The target was a type I restriction enzyme R protein N-terminal domain-containing protein from Fibrobacter.

Target sequence: MTHDTLFDPIRKKEVPATPEEHVRQVTVRYLLDVVKVPEHLIAVEFPLSSIDVKTADRVDIMVHNFRAGAPLDKPWLLVECKAPGEYTWPVLQQQLNKYLQILTPNYVMLALGDCVRYFELDSVTHRFKKIECLPVFG

Starting nanobody (VHH), numbered sequentially along the chain: EVQLVESGGGVVQPGGSLRLSCVASRITVRTAAIAWYRQTPGNQRDWLATIYFGDYTAYADSVKGRFTVSRDNAKNTVYLQMNSLRPEDTALYYCRDIFSPYWGQGTLVTVSS

Structure prediction before any mutation:
Amino acid sequence: MTHDTLFDPIRKKEVPATPEEHVRQVTVRYLLDVVKVPEHLIAVEFPLSSIDVKTADRVDIMVHNFRAGAPLDKPWLLVECKAPGEYTWPVLQQQLNKYLQILTPNYVMLALGDCVRYFELDSVTHRFKKIECLPVFG
Amino acid sequence: EVQLVESGGGVVQPGGSLRLSCVASRITVRTAAIAWYRQTPGNQRDWLATIYFGDYTAYADSVKGRFTVSRDNAKNTVYLQMNSLRPEDTALYYCRDIFSPYWGQGTLVTVSS
């Protein structure tokens, strides 16, 4: 029935099966199977200290840009995962604002267990606008 | 494209039960995250429950203990078992792949004496 752990195919290890972890792992599968993201471009629990040594923050899921030499701070996708009932909009927005001070993703995905929201960076205005789904990767 | 078809709605008395079905095509329900929602006229769709990969389930407070979501992988179908129905459960019910923008036609549940 319910297991104590889930296998994470990106980090190649068993992780605790928390409510948020269920959302994270189904999102990873969606990125692999539907969006067709190459596995090597997906990072789970990505440490922002790799870009800004002053922070200990981690991003739930990040998809790197596929081009050689792409900057680490300009990923293709930033994902924030939350279990149903484990977030409020103000707190979620505060978390995103912290990440977006460091990262400039093409897309943002909020994988909230009760809904999923997608946003695309408008290169002219530098604002995110809501979109209905992610494009196929590439 | 992903297509999910709701069925099993009908008229029931308060305290009664119904089982709704959500038949999927072009995706396999075994590995998908499928959610149920309901909508009353003039309101947004309310989330009710989600079933995830590995049969993990989550429920809105309003339906916990009364509604159960399950799946039958052989039939590529997700179910919503609704027990102890109340007049406020009257709504149009939808299932959807949480990652997809698509909505079906829904199935109507009316709880009335």

All structures and outcomes here were computed, and none has been tested by experiment.

Y52F, in the binder's CDR2, was predicted to make it bind the target better than the starting design. Tyr52 had rested against Val23 and Val26 on a target helix and hydrogen-bonded to the backbone of the target's Gly113. Without the hydroxyl, Phe52 gave up that bond, but it kept both valines and added His22 of the same helix. This largely nonpolar patch seemed to value the ring more than the hydrogen bond. The variant became the parent.

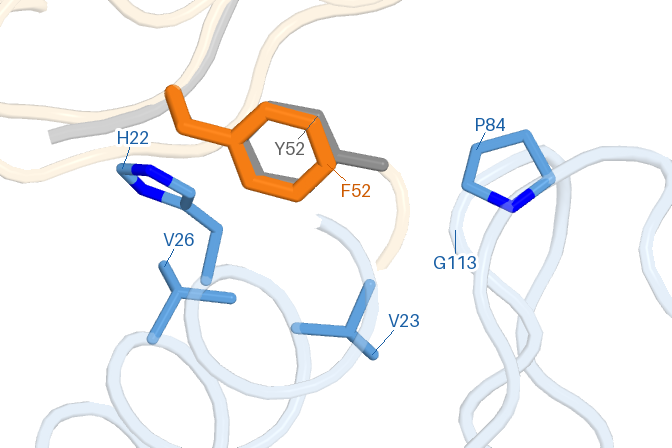
Y52F beside the target's His22, Val23, Val26 and Gly113, with the old side chain in gray, the new one in orange and target residues in blue. Dashes in these pictures mark polar contacts in a single prediction; the discussion ignores those that don't recur across predictions.

Carrying F53Q/F99S, the binder was probably much weaker than the parent. In CDR2, Phe53 had lain along the target's Gln25, Val26 and Arg29. In CDR3, Phe99 had sat among the target's Val26, Thr27, Tyr30, Met109 and Val116, with its backbone hydrogen-bonded to Tyr118. The variant could not be placed reliably on the target. Trading both rings for polar groups likely removed too much hydrophobic surface, though the loss could not be assigned to either edit.

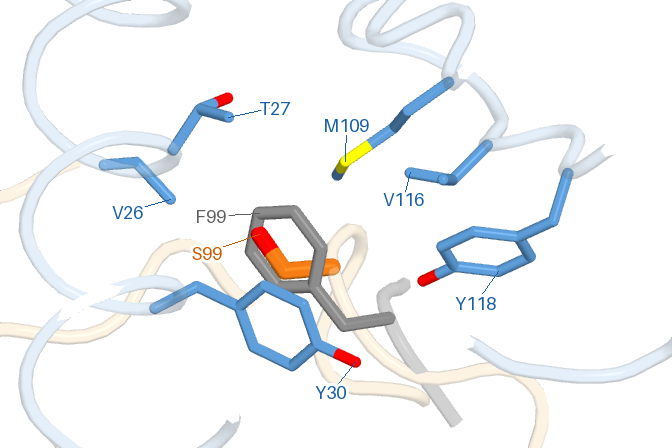
F99S with the target's Val26, Thr27, Tyr30, Met109, Val116 and Tyr118.

With F52N, predicted binding deteriorated sharply. Of the target residues that Phe52 had covered, the smaller Asn52 reached only Val26, leaving His22 and Val23. The binder's Ala33 in CDR1 also lost touch with Val26, and a new contact between its Ile98 and the target's Gly113 did not make up the difference. A short amide was apparently a poor cover for the valines.

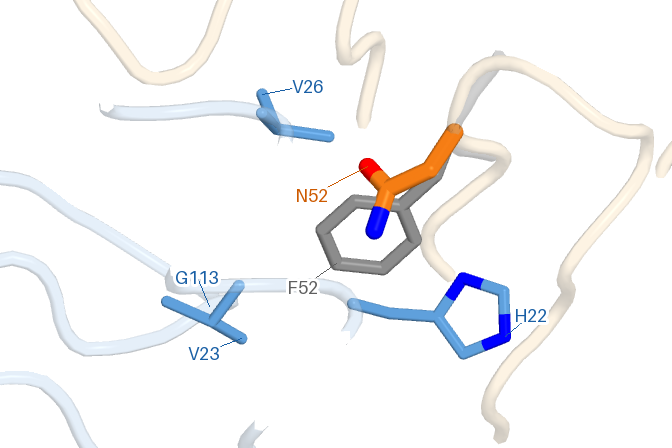
F52N with the target's His22, Val23, Val26 and Gly113.

I98V/F99R, both in CDR3, made the binder bind far worse in the prediction, and no dependable complex emerged. Ile98 had leaned on Val116 in a target strand, beside the hydrophobic site that held Phe99. Valine shortened the first side chain, while arginine brought a charge to the second. Burying that charge was a plausible cause, but the edits were not separated.

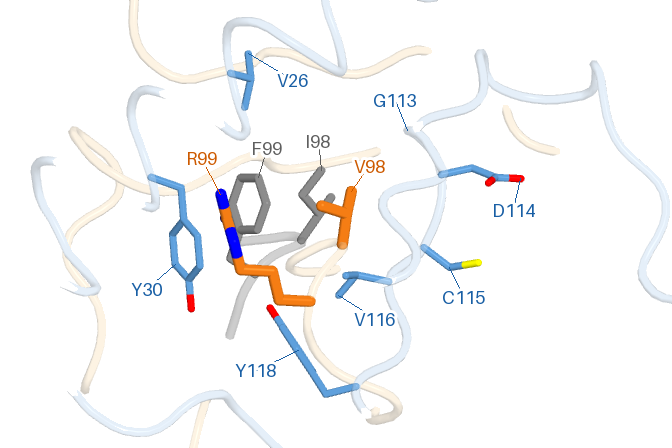
I98V/F99R with target residues including Val26, Tyr30, Val116 and Tyr118.

Carrying I98S alone, the binder was expected to be much weaker than the parent. Where Ile98 had pressed against the target's Val116, Ser98 only grazed it. The contact had looked modest, yet the result suggested that a sizeable nonpolar side chain was needed next to this valine.

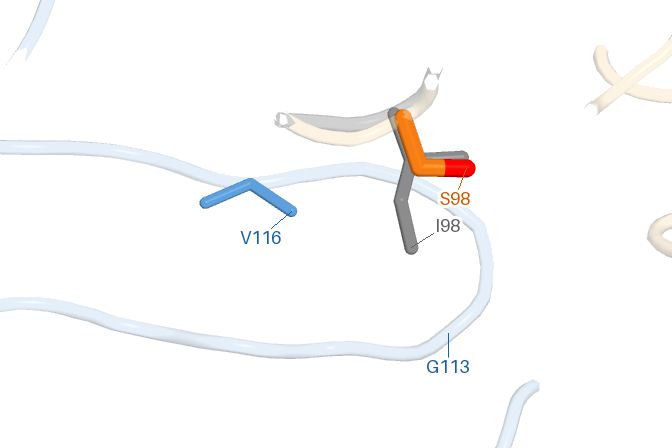
I98S with the target's Gly113 and Val116.

For Y56H/F99L, modelled binding fell steeply, and the binder settled in a different orientation. In the parent, Tyr56 of CDR2 had lain against the target's Pro19 and His22. His56 instead met the target's Tyr30 and Tyr118, hydrogen-bonding to the latter. Leu99 left the site Phe99 had filled and touched the target's Leu6, His22, Gln25, Val26 and Arg29. These new contacts reflected a shift of the whole binder, so they said little about how either side chain would suit the original site.

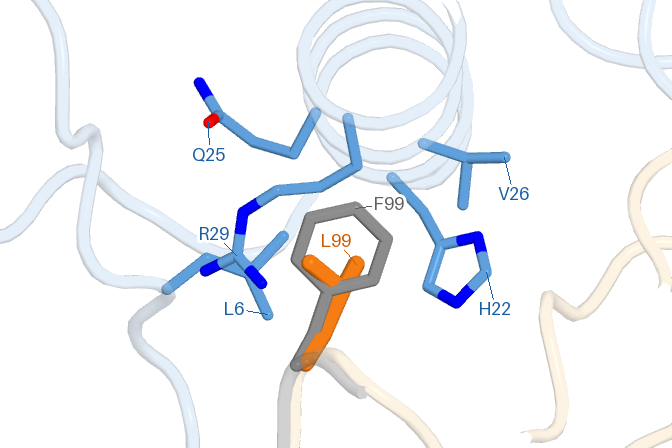
F99L with the target's Leu6, His22, Gln25, Val26 and Arg29, the old binder superimposed on the new pose.

F52K was predicted to make the binder bind far worse. The ring's contacts with the target's His22, Val23 and Val26 gave way to an uncertain placement. Lysine is long enough to span the patch, but it is flexible and charged. Together with the asparagine result, this suggested that binder position 52 needed a broad nonpolar face.

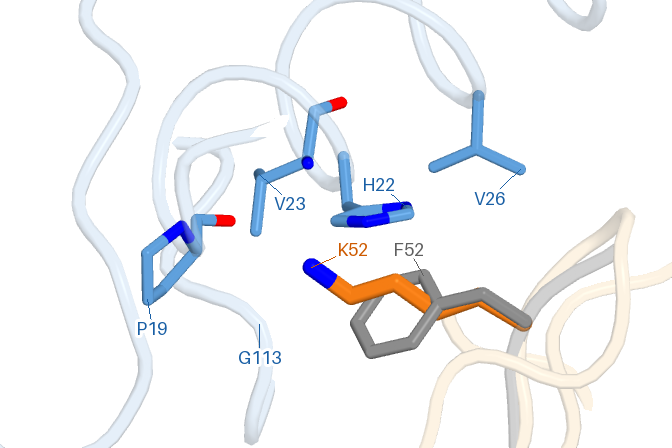
F52K with the target's Pro19, His22, Val23, Val26 and Gly113, the variant superimposed on the earlier design's pose.

Carrying Y56G/P101Y, the binder was probably far weaker than the parent, and its position on the target was unresolved. Glycine removed the side chain that had covered the target's Pro19 and His22. In CDR3, tyrosine replaced the compact, rigid Pro101, which had touched Glu132 in a target loop. Lost packing, a changed loop shape or both could have been responsible.

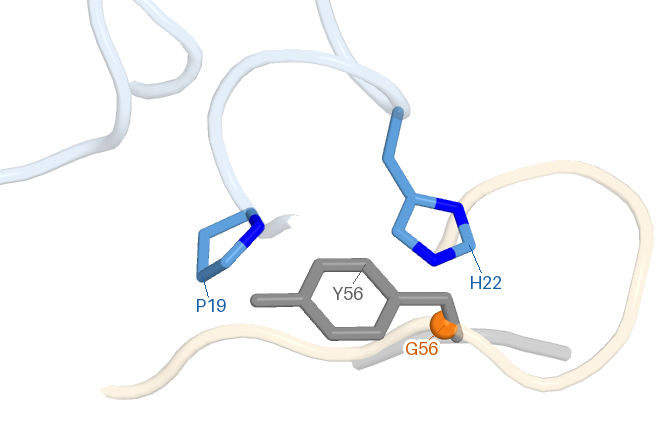
Y56G with the target's Pro19 and His22, the variant overlaid on the earlier design's pose.

With F53L/F99K, predicted binding dropped heavily, again without a trustworthy complex. Leucine kept binder position 53 hydrophobic, whereas lysine put a charge where Phe99 had nestled between the target's helix and strands. That made F99K the more suspect edit on chemical grounds, although this variant could not establish it.

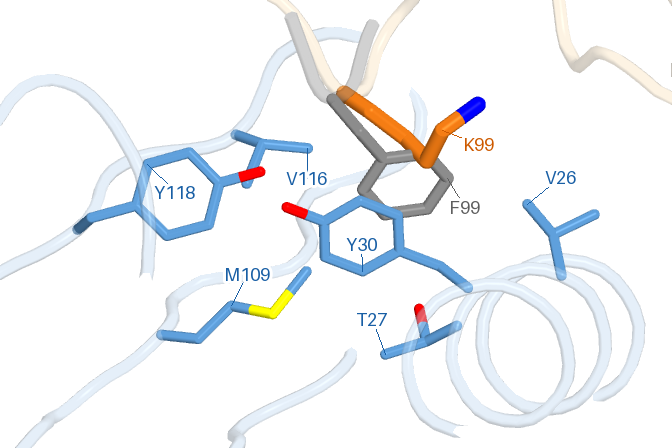
F99K with the target's Val26, Thr27, Tyr30, Met109, Val116 and Tyr118.

Y56Q made the binder bind much worse in the prediction and left no convincing arrangement of the two proteins. As a single edit, it showed how much depended on Tyr56. Aromatic rings stack well against proline and histidine, and a flexible amide presumably could not do the same for the target's Pro19 and His22.

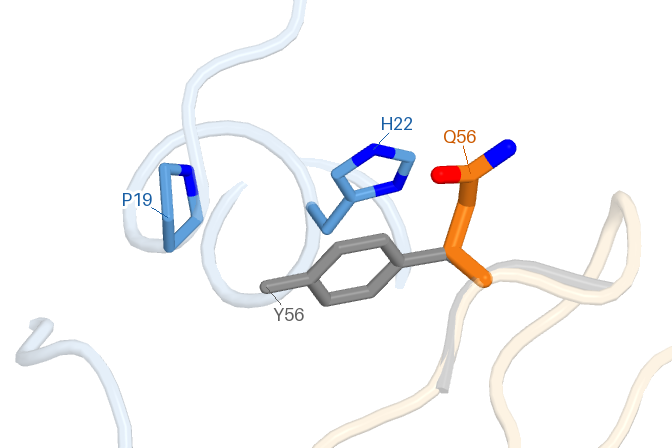
Y56Q with the target's Pro19 and His22, the variant overlaid on the earlier design's pose.

Carrying Y56V/F99L, the binder was likely weaker than the parent, and it again changed orientation. Val56 sat by the target's Tyr30, away from Pro19 and His22. Leu99 once more lay against the target's Leu6, His22, Gln25, Val26 and Arg29. The repeat hinted that leucine could not anchor CDR3 as phenylalanine had, but both variants had also lost Tyr56.

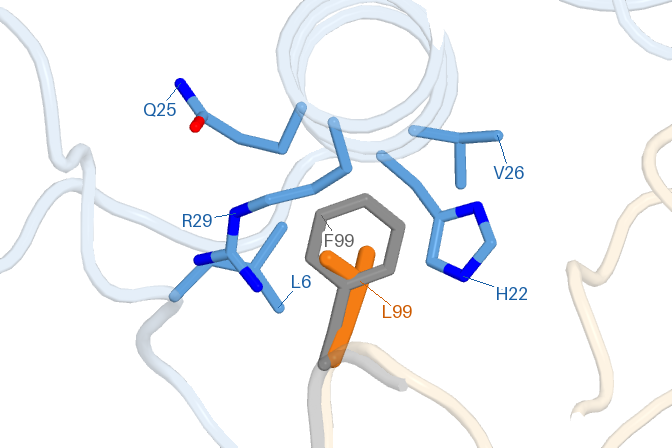
F99L with the target's Leu6, His22, Gln25, Val26 and Arg29, the old binder overlaid on the new pose.

With F53L/G54Y, both in CDR2, predicted binding improved. Leu53 held on to the target's Val26 but let go of Gln25 and Arg29. Gly54 had made no lasting contact, whereas Tyr54 reached Leu6 on a target strand. The added hydrophobic contact may have outweighed the smaller footprint at position 53, though neither edit was tried alone. The result also showed that Leu53 could be tolerated, pointing further toward lysine as the trouble in F53L/F99K. This variant became the parent.

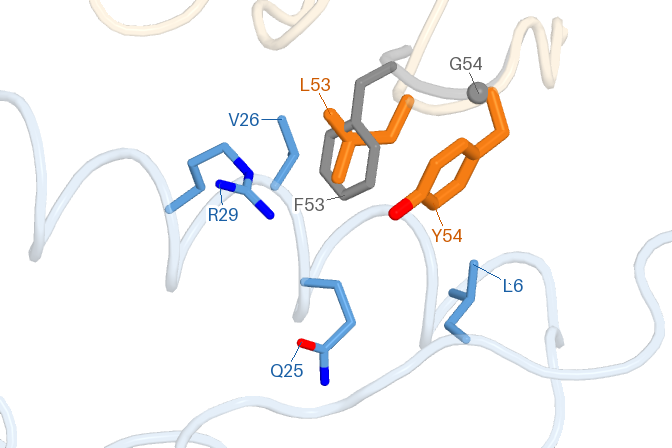
F53L/G54Y with the target's Leu6, Gln25, Val26 and Arg29.

Y56L was predicted to make the binder bind far worse than this new parent. Leu56 still touched the target's Pro19 and His22, so its own contacts did not explain the drop. Nearby, however, the binder's Phe52 lost the target's Val26. The ring at position 56 may have helped to seat the rest of CDR2, which hydrophobicity alone did not achieve.

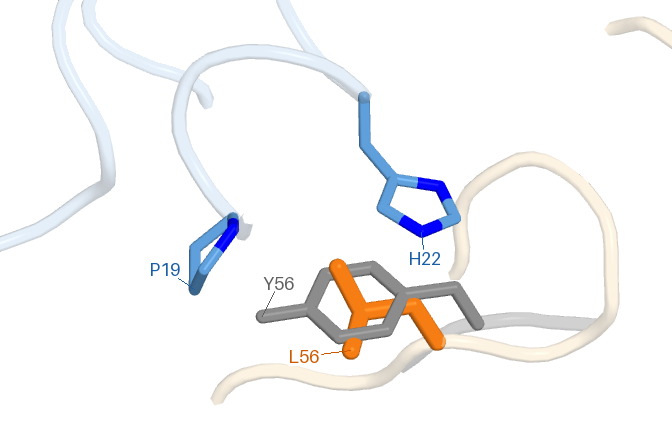
Y56L with the target's Pro19 and His22.

Carrying Y54W/F99L, the binder was expected to be much weaker than the parent and could not be positioned with any certainty. Tryptophan enlarged the ring that had met the target's Leu6, while leucine replaced the one beside Tyr30, Met109 and Val116. Every variant with Leu99 had lost ground, this one with Tyr56 intact, but a poor fit of Trp54 could not be excluded.

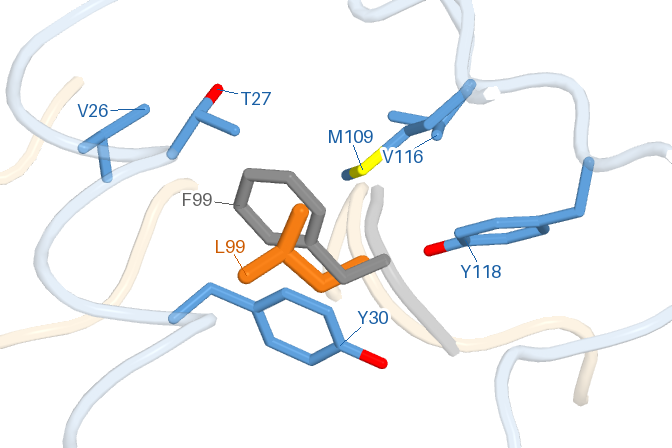
F99L with the target's Val26, Thr27, Tyr30, Met109, Val116 and Tyr118, the variant superimposed on the earlier design's pose.

For Y56H/A58M, both in CDR2, modelled binding held about steady. His56 kept the target's His22 but no longer reached Pro19. Ala58 had only brushed Pro84 in a target loop, and the longer Met58 lay against both Pro84 and Pro19. Methionine may thus have covered what the smaller ring gave up, so histidine was not shown to equal tyrosine on its own. The parent was kept.

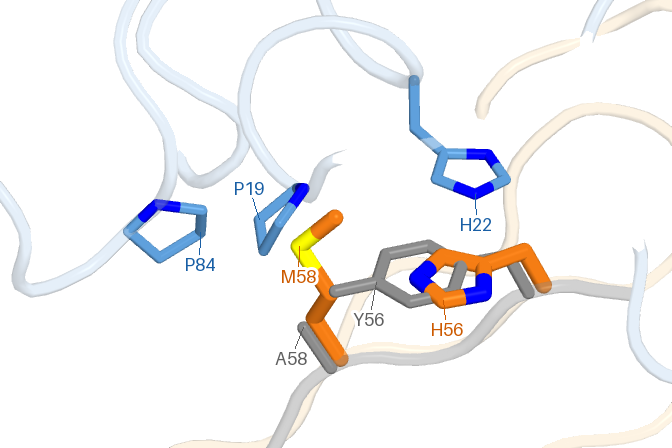
Y56H/A58M with the target's Pro19, His22 and Pro84.

A32S/A58I made the binder bind better in the prediction. In CDR1, Ser32 only skimmed the target's Val26, as Ala32 had. The visible change came at binder position 58, where isoleucine turned a glancing touch on the target's Pro84 into firm contact. A larger nonpolar group against the proline ring was the likelier source of the gain, though a contribution from serine remained possible. Both edits passed into the parent.

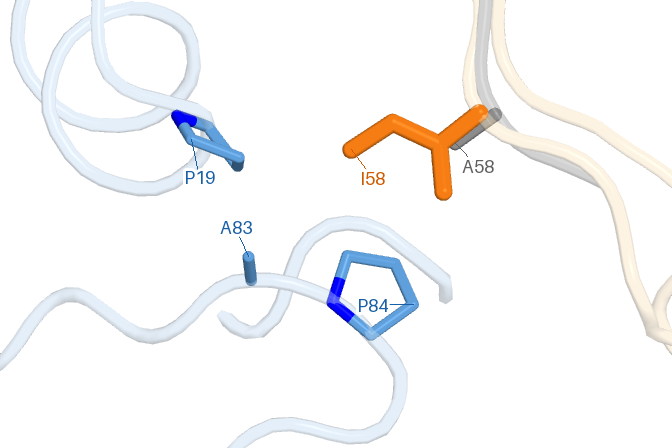
A58I with the target's Pro19, Ala83 and Pro84.

Carrying Y56R/I58S, the binder was probably far weaker than the parent, with no reliable placement. Arginine replaced the ring against the target's Pro19 and His22, and serine removed the bulk against Pro84. Making both positions polar presumably left the two prolines poorly covered, but the share of each edit was unknown.

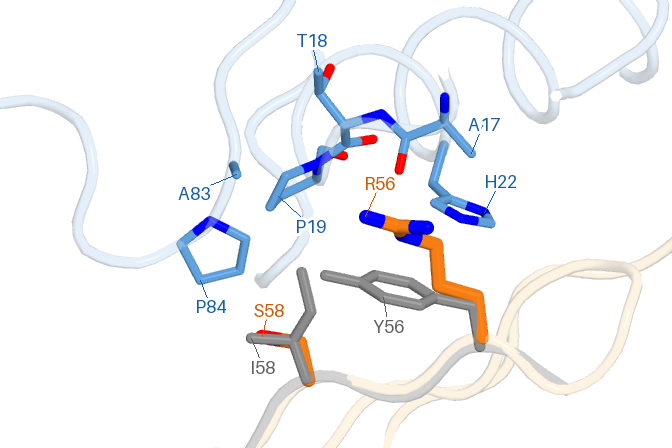
Y56R/I58S with target residues including Pro19, His22 and Pro84, the variant overlaid on the earlier design's pose.

The best design overall carried A32S/Y52F/F53L/G54Y/A58I. It was predicted to bind far better than the starting nanobody, and its interface was modelled with confidence.

Final sequence: EVQLVESGGGVVQPGGSLRLSCVASRITVRTSAIAWYRQTPGNQRDWLATIFLYDYTIYADSVKGRFTVSRDNAKNTVYLQMNSLRPEDTALYYCRDIFSPYWGQGTLVTVSS

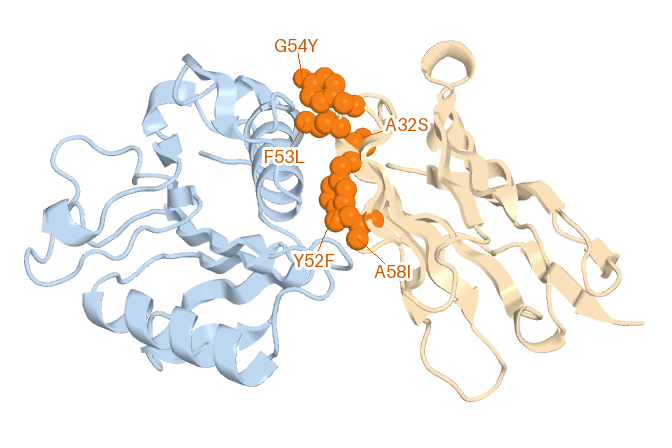
The whole final complex, with the target in pale blue, the binder in pale orange and side chains that differ from the start as orange spheres.

For this target, the predictions favored aromatic and other nonpolar side chains around the helix that bears Val26. On the binder, that meant Phe52 over the target's His22, Val23 and Val26, Tyr56 against Pro19 and His22, and Ile98 against Val116. Single edits supported each of these choices. They also favored keeping Phe99 in the hydrophobic site between helix and strands, since every variant that replaced it did worse, though always alongside another edit.

At the edges, the predictions favored added nonpolar contact, with Tyr54 reaching the target's Leu6 and Ile58 meeting Pro84, each introduced as part of a pair. Leucine was sufficient at binder position 53 alongside Tyr54. The binder's Tyr37 and Thr50 hydrogen-bonded to the target backbone at Asp114 and Gly113, respectively, and its Trp47 lay against Pro84 and Asp114, but none of these was varied. The edits to avoid, by these predictions, were those that put charged or small polar side chains at binder positions 52, 56, 98 or 99, or that exchanged the rings at 56 or 99 for aliphatic groups.